Mutations in a minibinder against an actinomycete monooxygenase family protein

Target, an antibiotic biosynthesis monooxygenase family protein from Actinomycetes (possibly a single domain): MRGGWYRVAAEFHAAGNDSGDGPGITFVNAFELPVERIEEYLPHWLGHAELISKAPGFRDNRLHRAVDADTRFQLVDIAHWDSAEAWRAAADDPSFQQRLSDSPEFAIANPALFRVAAAF

Starting minibinder, 94 residues: HPSPSDLDLDLQILVAPDNPFIFAAAAGDDVLIVLPPPDDPEDAEDVAAAARRGVSDDRRRRIREILERIFRRSGERMSPEDILRDLRDALRRL

Co-folded model of the target and the binder:
Amino acid sequence: MRGGWYRVAAEFHAAGNDSGDGPGITFVNAFELPVERIEEYLPHWLGHAELISKAPGFRDNRLHRAVDADTRFQLVDIAHWDSAEAWRAAADDPSFQQRLSDSPEFAIANPALFRVAAAF
Amino acid sequence: HPSPSDLDLDLQILVAPDNPFIFAAAAGDDVLIVLPPPDDPEDAEDVAAAARRGVSDDRRRRIREILERIFRRSGERMSPEDILRDLRDALRRL
């Protein structure tokens, strides 16, 4: 297990006020990729994020870029959704799946859903 | 101007069945992310058990105090392992 220090590199927020519908779910996707290819990958991530940010139940996401070059996960996306069902519907959408199939293979994704045990 | 915490801490403790926790904490531009999987399965189960008990107001205060200490030392940057140890111990207290 490896952690590290990060800075926010990009973020998207849903239009409107849907944040009052309960605790929601948190999606985390940690990317393994060479530090020297981050700039090549960012436009692909931004395109995916722009598309998924319009899906029902999306709240926000933030892409985090590692400060240190030796960090295993050079990019970490943390996103908030209304529910796991909303996230699954968006992730399974054929248009989004097509965009994912077009993305570079050098960025290895490690996605998972989490519940928030505490927020401060 | 109130300043009980100038650090503007934003912490999430995240749990999943197969990976008991992630910590993501921010103060200003600095973000600390501690990611699964744990290197020690018994430690992961202890944290998962503590998180399942919930986070009382007293435990929230203690975690915030630990994070404030960690982020005030951000110029000297603690190792992820040391940070995880301190946060894990705070979850086990109370």
């Amino acid at each position: 297990m490896r952690g590290g220090w990060y800075r926010v590199a990009a973020e998207f927020h849903a239009a409107g006020n849907d944040s009052g519908d309960g605790p929601g779910i948190t999606f985390v996707n940690a990317f393994e990729l060479p530090v020297e290819r981050i700039e090549e990958y960012l436009p692909h991530w931004l395109g995916h994020a722009e598309l998924i940010s319009k899906a029902p139940g999306f709240r926000d996401n933030r892409l985090h870029r590692a400060v240190d070059a030796d960090t295993r996960f050079q990019l970490v996306d943390i996103a908030h959704w209304d529910s796991a069902e909303a996230w699954r519907a968006a992730a399974d959408d054929p248009s989004f799946q097509q965009r994912l199939s077009d993305s570079p293979e050098f960025a290895i994704a490690n996605p998972a859903l989490f519940r928030v045990a505490a927020a401060f | 101007h109130p300043s009980p915490s100038d650090l503007d801490l934003d912490l999430q403790i995240l749990v999943a069945p197969d990976n008991p926790f992630i910590f993501a904490a921010a103060a200003g531009d600095d973000v600390l992310i501690v990611l699964p999987p744990p290197d020690d399965p018994e430690d992961a189960e202890d944290v998962a058990a503590a998180a399942r008990r919930g986070v009382s107001d007293d435990r929230r205060r203690r975690i915030r105090e630990i994070l404030e200490r960690i982020f005030r030392r951000s110029g000297e940057r603690m190792s992820p392992e040391d940070i995880l140890r301190d946060l894990r111990d705070a979850l086990r207290r109370l």

The site centred on two target strands. Binder strand 1 paired with target R115 to F120, and binder strand 3 with target G4 to Y6. Binder side chains also met nearby target residues, including H64, F73, V76 and F114, while helices 2 and 3 reached target W5, F120 and M1. All structures and effects on binding were predicted by computer, not measured. Each trial mutated the incumbent, the best binder up to that point, and was compared with it.

Trial 1. A to G at position 16 and A to P at position 24 reduced predicted binding, and the starting design remained the incumbent. Binder A16, in strand 1, had rested against target F114, and A24, in strand 2, had grazed target I78. The mutant could not be placed reliably on the target. Glycine loosens a strand and proline removes a backbone hydrogen-bond donor, so either may have weakened the binder's sheet.

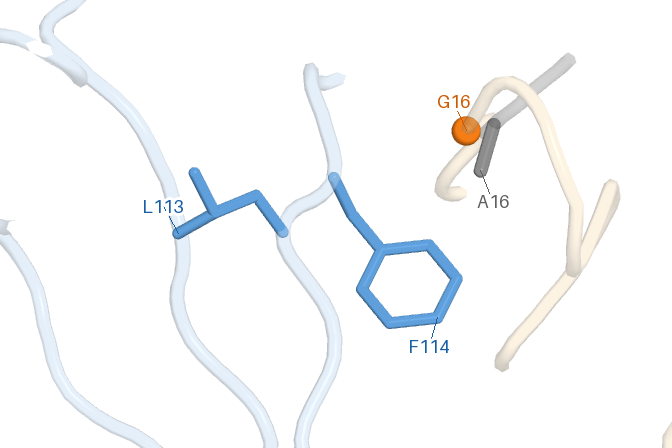
A to G at position 16 near target L113 and F114, with the old side chain in gray, the new in orange and target residues in blue. The close-ups each come from a single predicted structure, whose polar contacts are dashed; some don't hold up in repeat predictions, and the text doesn't count them.

Trial 2. L to F at position 35 came out ahead in the prediction and became the incumbent. In the loop after strand 3, the leucine had contacted only target F73. The phenylalanine also reached target R2, A30 and V76, and its backbone hydrogen-bonded to that of R2. The larger ring probably filled a mostly nonpolar recess better and helped extend the strand pairing.

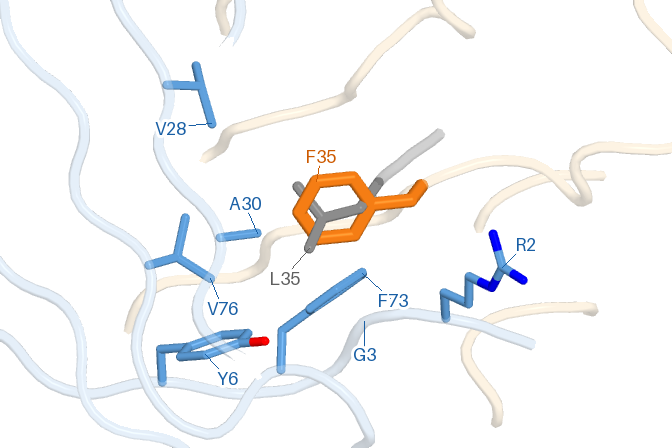
L to F at position 35, with target R2, A30, F73 and V76.

Trial 3. With I to V at position 33, P to E at position 38 and L to R at position 84, predicted binding was reduced, and none was kept. In strand 3, V33 still met target Y6 but lost target H64 and V76. In helix 3, R84 gave up the leucine's contact with target M1. Loop residue E38 formed salt bridges with target R2 and R72, a gain apparently outweighed by the losses.

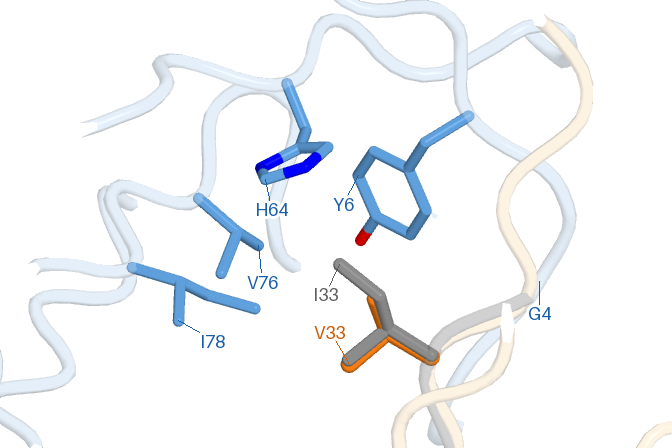
I to V at position 33, with target Y6, H64 and V76.

Trial 4. Q to F at position 12 and I to W at position 22 came out behind in the prediction and were dropped. In strand 1, F12 lay against target A119, which the glutamine had only brushed. In strand 2, the isoleucine had contacted target V28 and F114, whereas W22 made no lasting contact. The tryptophan may have been too bulky there, although the two effects were not separated.

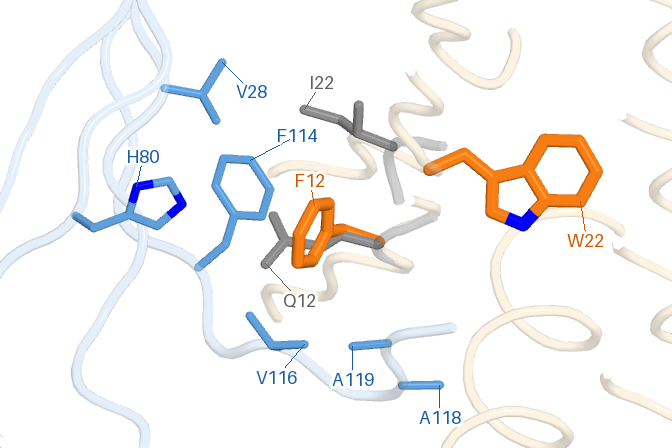
Q to F at position 12 and I to W at position 22, with target V28, H80, F114 and A119.

Trial 5. I to V at position 33, made alone, reduced predicted binding, so the isoleucine stayed. It had bridged target Y6, H64 and V76 while its backbone paired with target G4. No dependable binding arrangement emerged for the valine variant, leaving its contacts unknown.

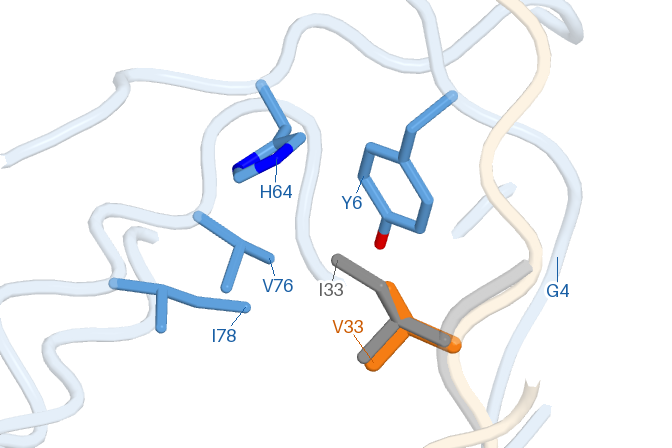
I to V at position 33, with target G4, Y6, H64 and V76.

Trial 6. L to V at position 11, P to N at position 20 and G to A at position 54 improved predicted binding, and all were carried forward. V11 preserved the leucine's backbone pairing and side-chain contact with target F120, and valine generally suits strands. In strand 2, N20 settled against target F114, which the proline had only skimmed, and loop residue A54 came just within reach of target A118. Binder Q12 also gained a hydrogen bond to target H80. No single mutation could be credited.

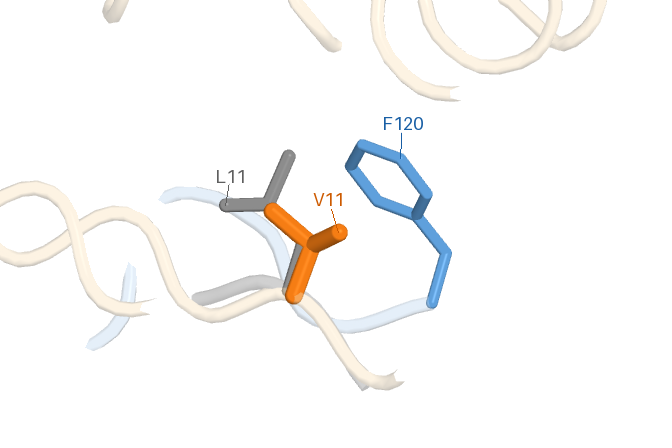
L to V at position 11, with target F120.

Trial 7. I to V at position 33, made on the new incumbent, came out behind in the prediction and was discarded. The backbone pairing with target G4 and the contact with target Y6 survived, but target H64 and V76 were lost. Valine is one carbon smaller than isoleucine, and that extra reach appeared necessary to span the patch.

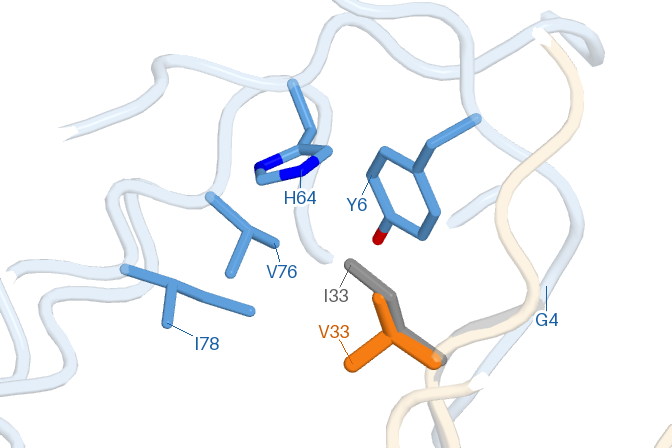
I to V at position 33, with target Y6, H64, V76 and I78.

Trial 8. After A to F at position 16, predicted binding was reduced, and the alanine was retained. The phenylalanine kept the contact with target F114 and added target A112, but binder N20 lost its contact with F114. The ring may have crowded this corner of the interface, offsetting the surface it added.

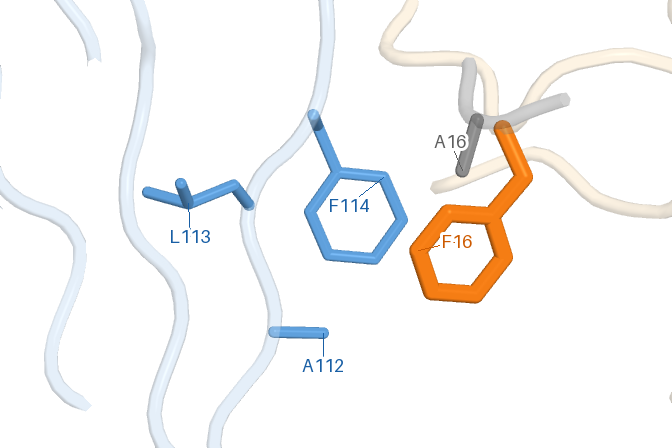
A to F at position 16, with target A112, L113 and F114.

Trial 9. V to I at position 31, R to K at position 60 and I to S at position 63 left the design behind in the prediction, and the incumbent stood. In strand 3, I31 matched the valine's contacts with target Y6 and H64. In helix 2, K60 largely withdrew from target F120, and S63 still touched it but offered less nonpolar surface than isoleucine. Poorer burial of that ring was a plausible cause, though binder Q12, N20 and I70 also lost contacts.

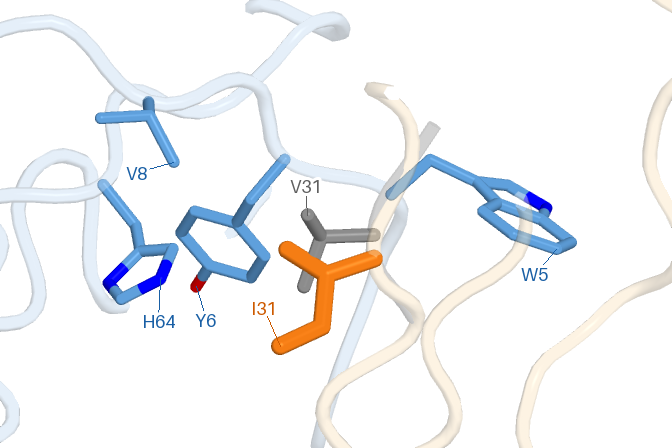
V to I at position 31, with target Y6 and H64.

Trial 10. V to Q at position 34 together with P to E at position 38 improved predicted binding, giving a new incumbent. Both old residues had only fleeting contact with the target. Q34, in strand 3, lay against target M1 and G3, and E38 formed salt bridges with target R2 and R72, whose positive charges suit a carboxylate. Binder D29 also gained backbone pairing with target V8. The same salt bridges had appeared in trial 3, but neither mutation was tested alone.

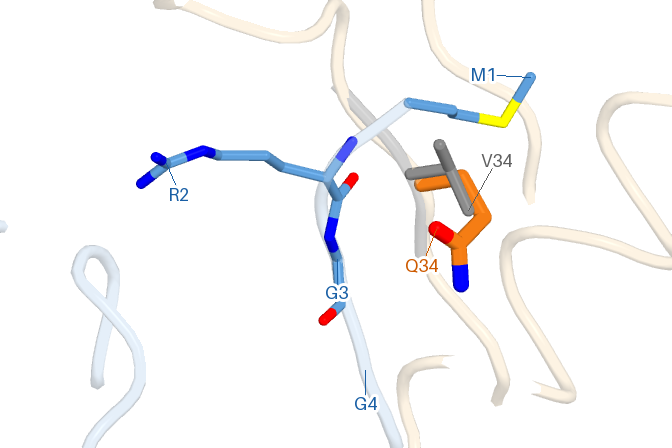
V to Q at position 34, with target M1, R2 and G3.

Trial 11. L to F at position 32 and I to V at position 33 greatly reduced predicted binding and were not adopted. In strand 3, F32 contacted target G4 and W5, as the leucine had, while V33 again lost target H64 and V76. Binder S74 also lost touch with W5. The drop was larger than with the valine alone in earlier designs, suggesting an added cost from the phenylalanine.

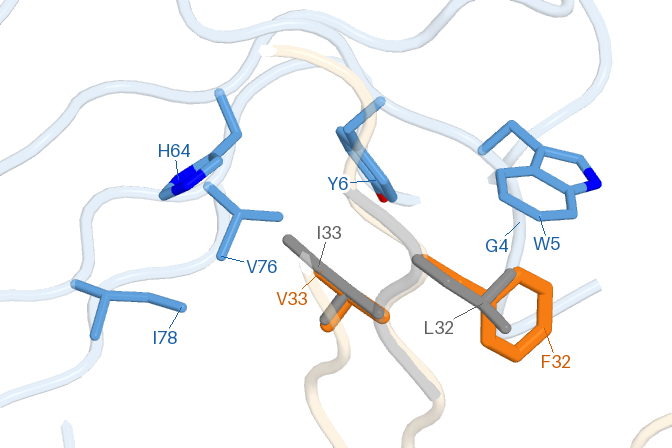
L to F at position 32 and I to V at position 33, with target G4, W5, H64 and V76.

Trial 12. V to E at position 15, R to I at position 64 and P to A at position 80 came out ahead in the prediction and were all kept. In strand 1, E15 held the backbone pairing with target R115 and added a salt bridge to it, giving up target A117. In helix 2, I64 replaced a charged neighbour of target F120 with a nonpolar one. In helix 3, the proline had made no stable contact, whereas A80 met target M1 and hydrogen-bonded through its backbone to target D68, plausibly using the amide hydrogen that proline lacks. Any of these could have contributed.

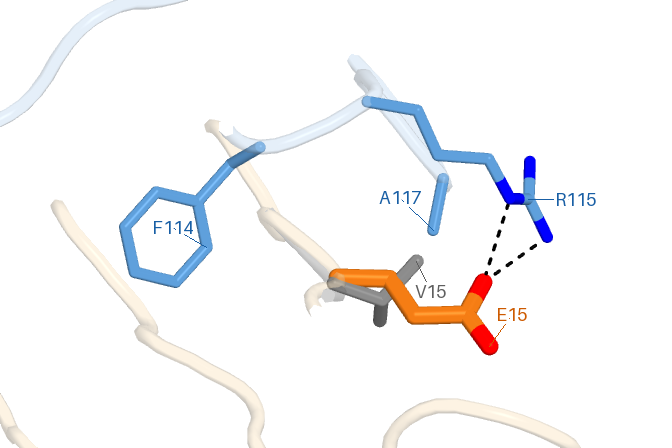
V to E at position 15, with target F114, R115 and A117.

Trial 13. L to F at position 32, P to D at position 41 and D to E at position 86 put the design far behind in the prediction, and it was set aside. Positions 41 and 86, in helices 1 and 3, made no sustained target contact before or after. F32 still met target G4 and W5, but binder A80 lost target D68 and binder F35 lost target G3.

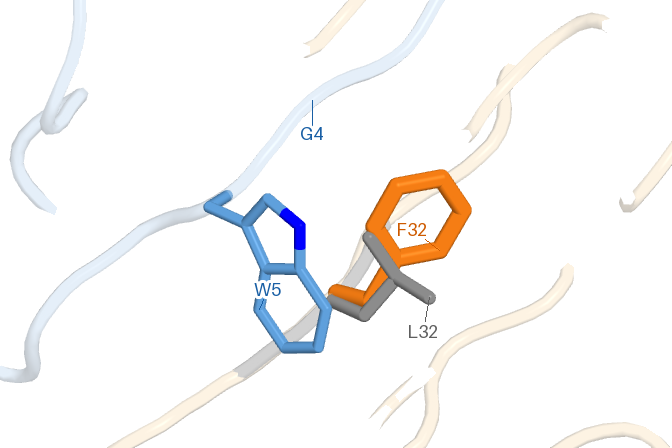
L to F at position 32, with target G4 and W5.

Trial 14. L to F at position 32 by itself sharply reduced predicted binding, and the leucine stayed. The losses at binder A80 and F35 recurred, so this mutation was enough to produce them. Its own partners, target G4 and W5, were unchanged and did not explain the result. The rigid ring may have fitted poorly between strand and helices, shifting neighbouring parts of the binder.

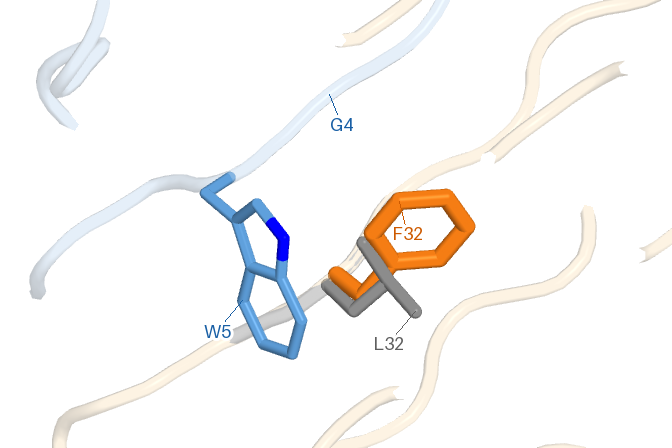
L to F at position 32, with target G4 and W5.

Trial 15. With I to L at position 22, L to F at position 32 and S to L at position 56, predicted binding was greatly reduced, and the incumbent held. L22 preserved the contacts with target V28 and F114, and loop position 56 stayed clear of the target. Binder A80 again parted from target D68. F32 probably accounted for the drop, obscuring any effect of the other two.

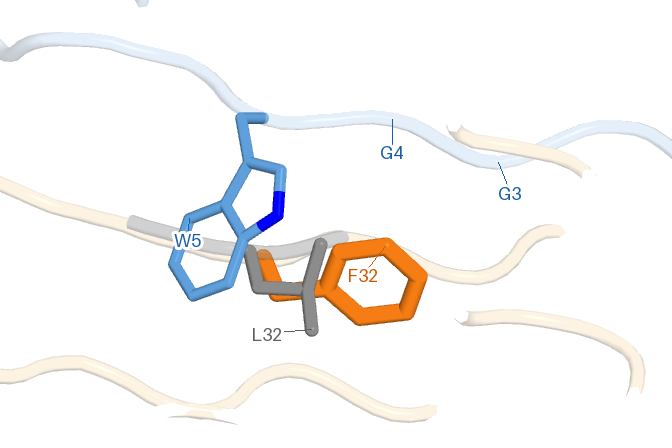
L to F at position 32, with target G3, G4 and W5.

Trial 16. L to F at position 32 and L to R at position 84 came out far behind in the prediction and were both dropped. F32 stayed beside target G4 and W5. The leucine at position 84 had rested on target G3 and G4, whereas the arginine met target M1 instead, and binder A80 lost its hydrogen bond to target D68. With F32 present, the arginine's share was unclear.

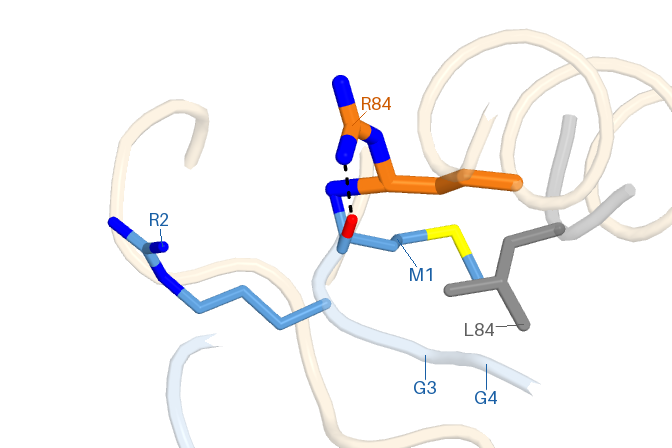
L to R at position 84, with target M1, G3 and G4.

Trial 17. L to R at position 84 alone reduced predicted binding by a wide margin and was not kept. The arginine made no persistent target contact, and binder A80 lost target D68. Glycines leave the backbone exposed, and leucine probably covered target G3 and G4 more snugly than a long, charged side chain could.

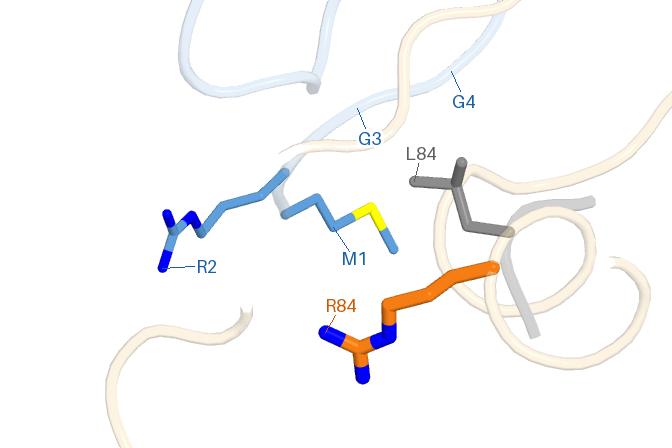
L to R at position 84, with target M1, R2, G3 and G4.

The best design overall came from trial 12 and carried the mutations of trials 2, 6, 10 and 12. Its predicted binding was greatly improved over the start, and its interface was modelled with confidence.

Final minibinder: HPSPSDLDLDVQILEAPDNNFIFAAAAGDDVLIQFPPEDDPEDAEDVAAAARRAVSDDRRRRIIEILERIFRRSGERMSAEDILRDLRDALRRL

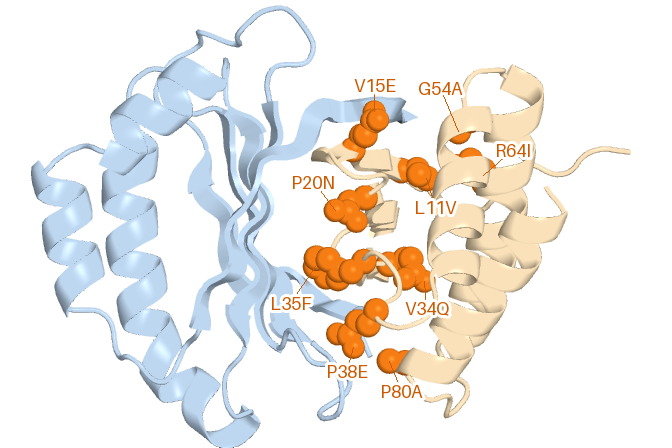
The final complex, with the target in pale blue, the binder in pale orange and side chains that differ from the start as orange spheres.

The predictions favored a binder that paired its backbone with both target segments, R2 to V8 and R115 to F120, and fitted nonpolar side chains closely around them. The clearest preferences were for binder F35 against target A30, F73 and V76, I33 across target Y6, H64 and V76, L32 beside target G4 and W5, and L84 over target G3 and G4. Binder A16 and I22 supplied small or aliphatic side chains at target F114, and helix 2 covered target W5 and F120.

With less certainty, because they arrived in groups, the predictions also favored acidic binder residues facing target arginines, namely E15 at R115 and E38 at R2 and R72. The same caution applied to binder Q34 near target M1, I64 at target F120 and A80 at target D68. The changes to avoid, on these predictions, were phenylalanine at position 32 and arginine at position 84 above all, followed by valine at position 33 and phenylalanine at position 16. Glycine or proline within the strands and tryptophan at position 22 were also suspect, although none was tested alone.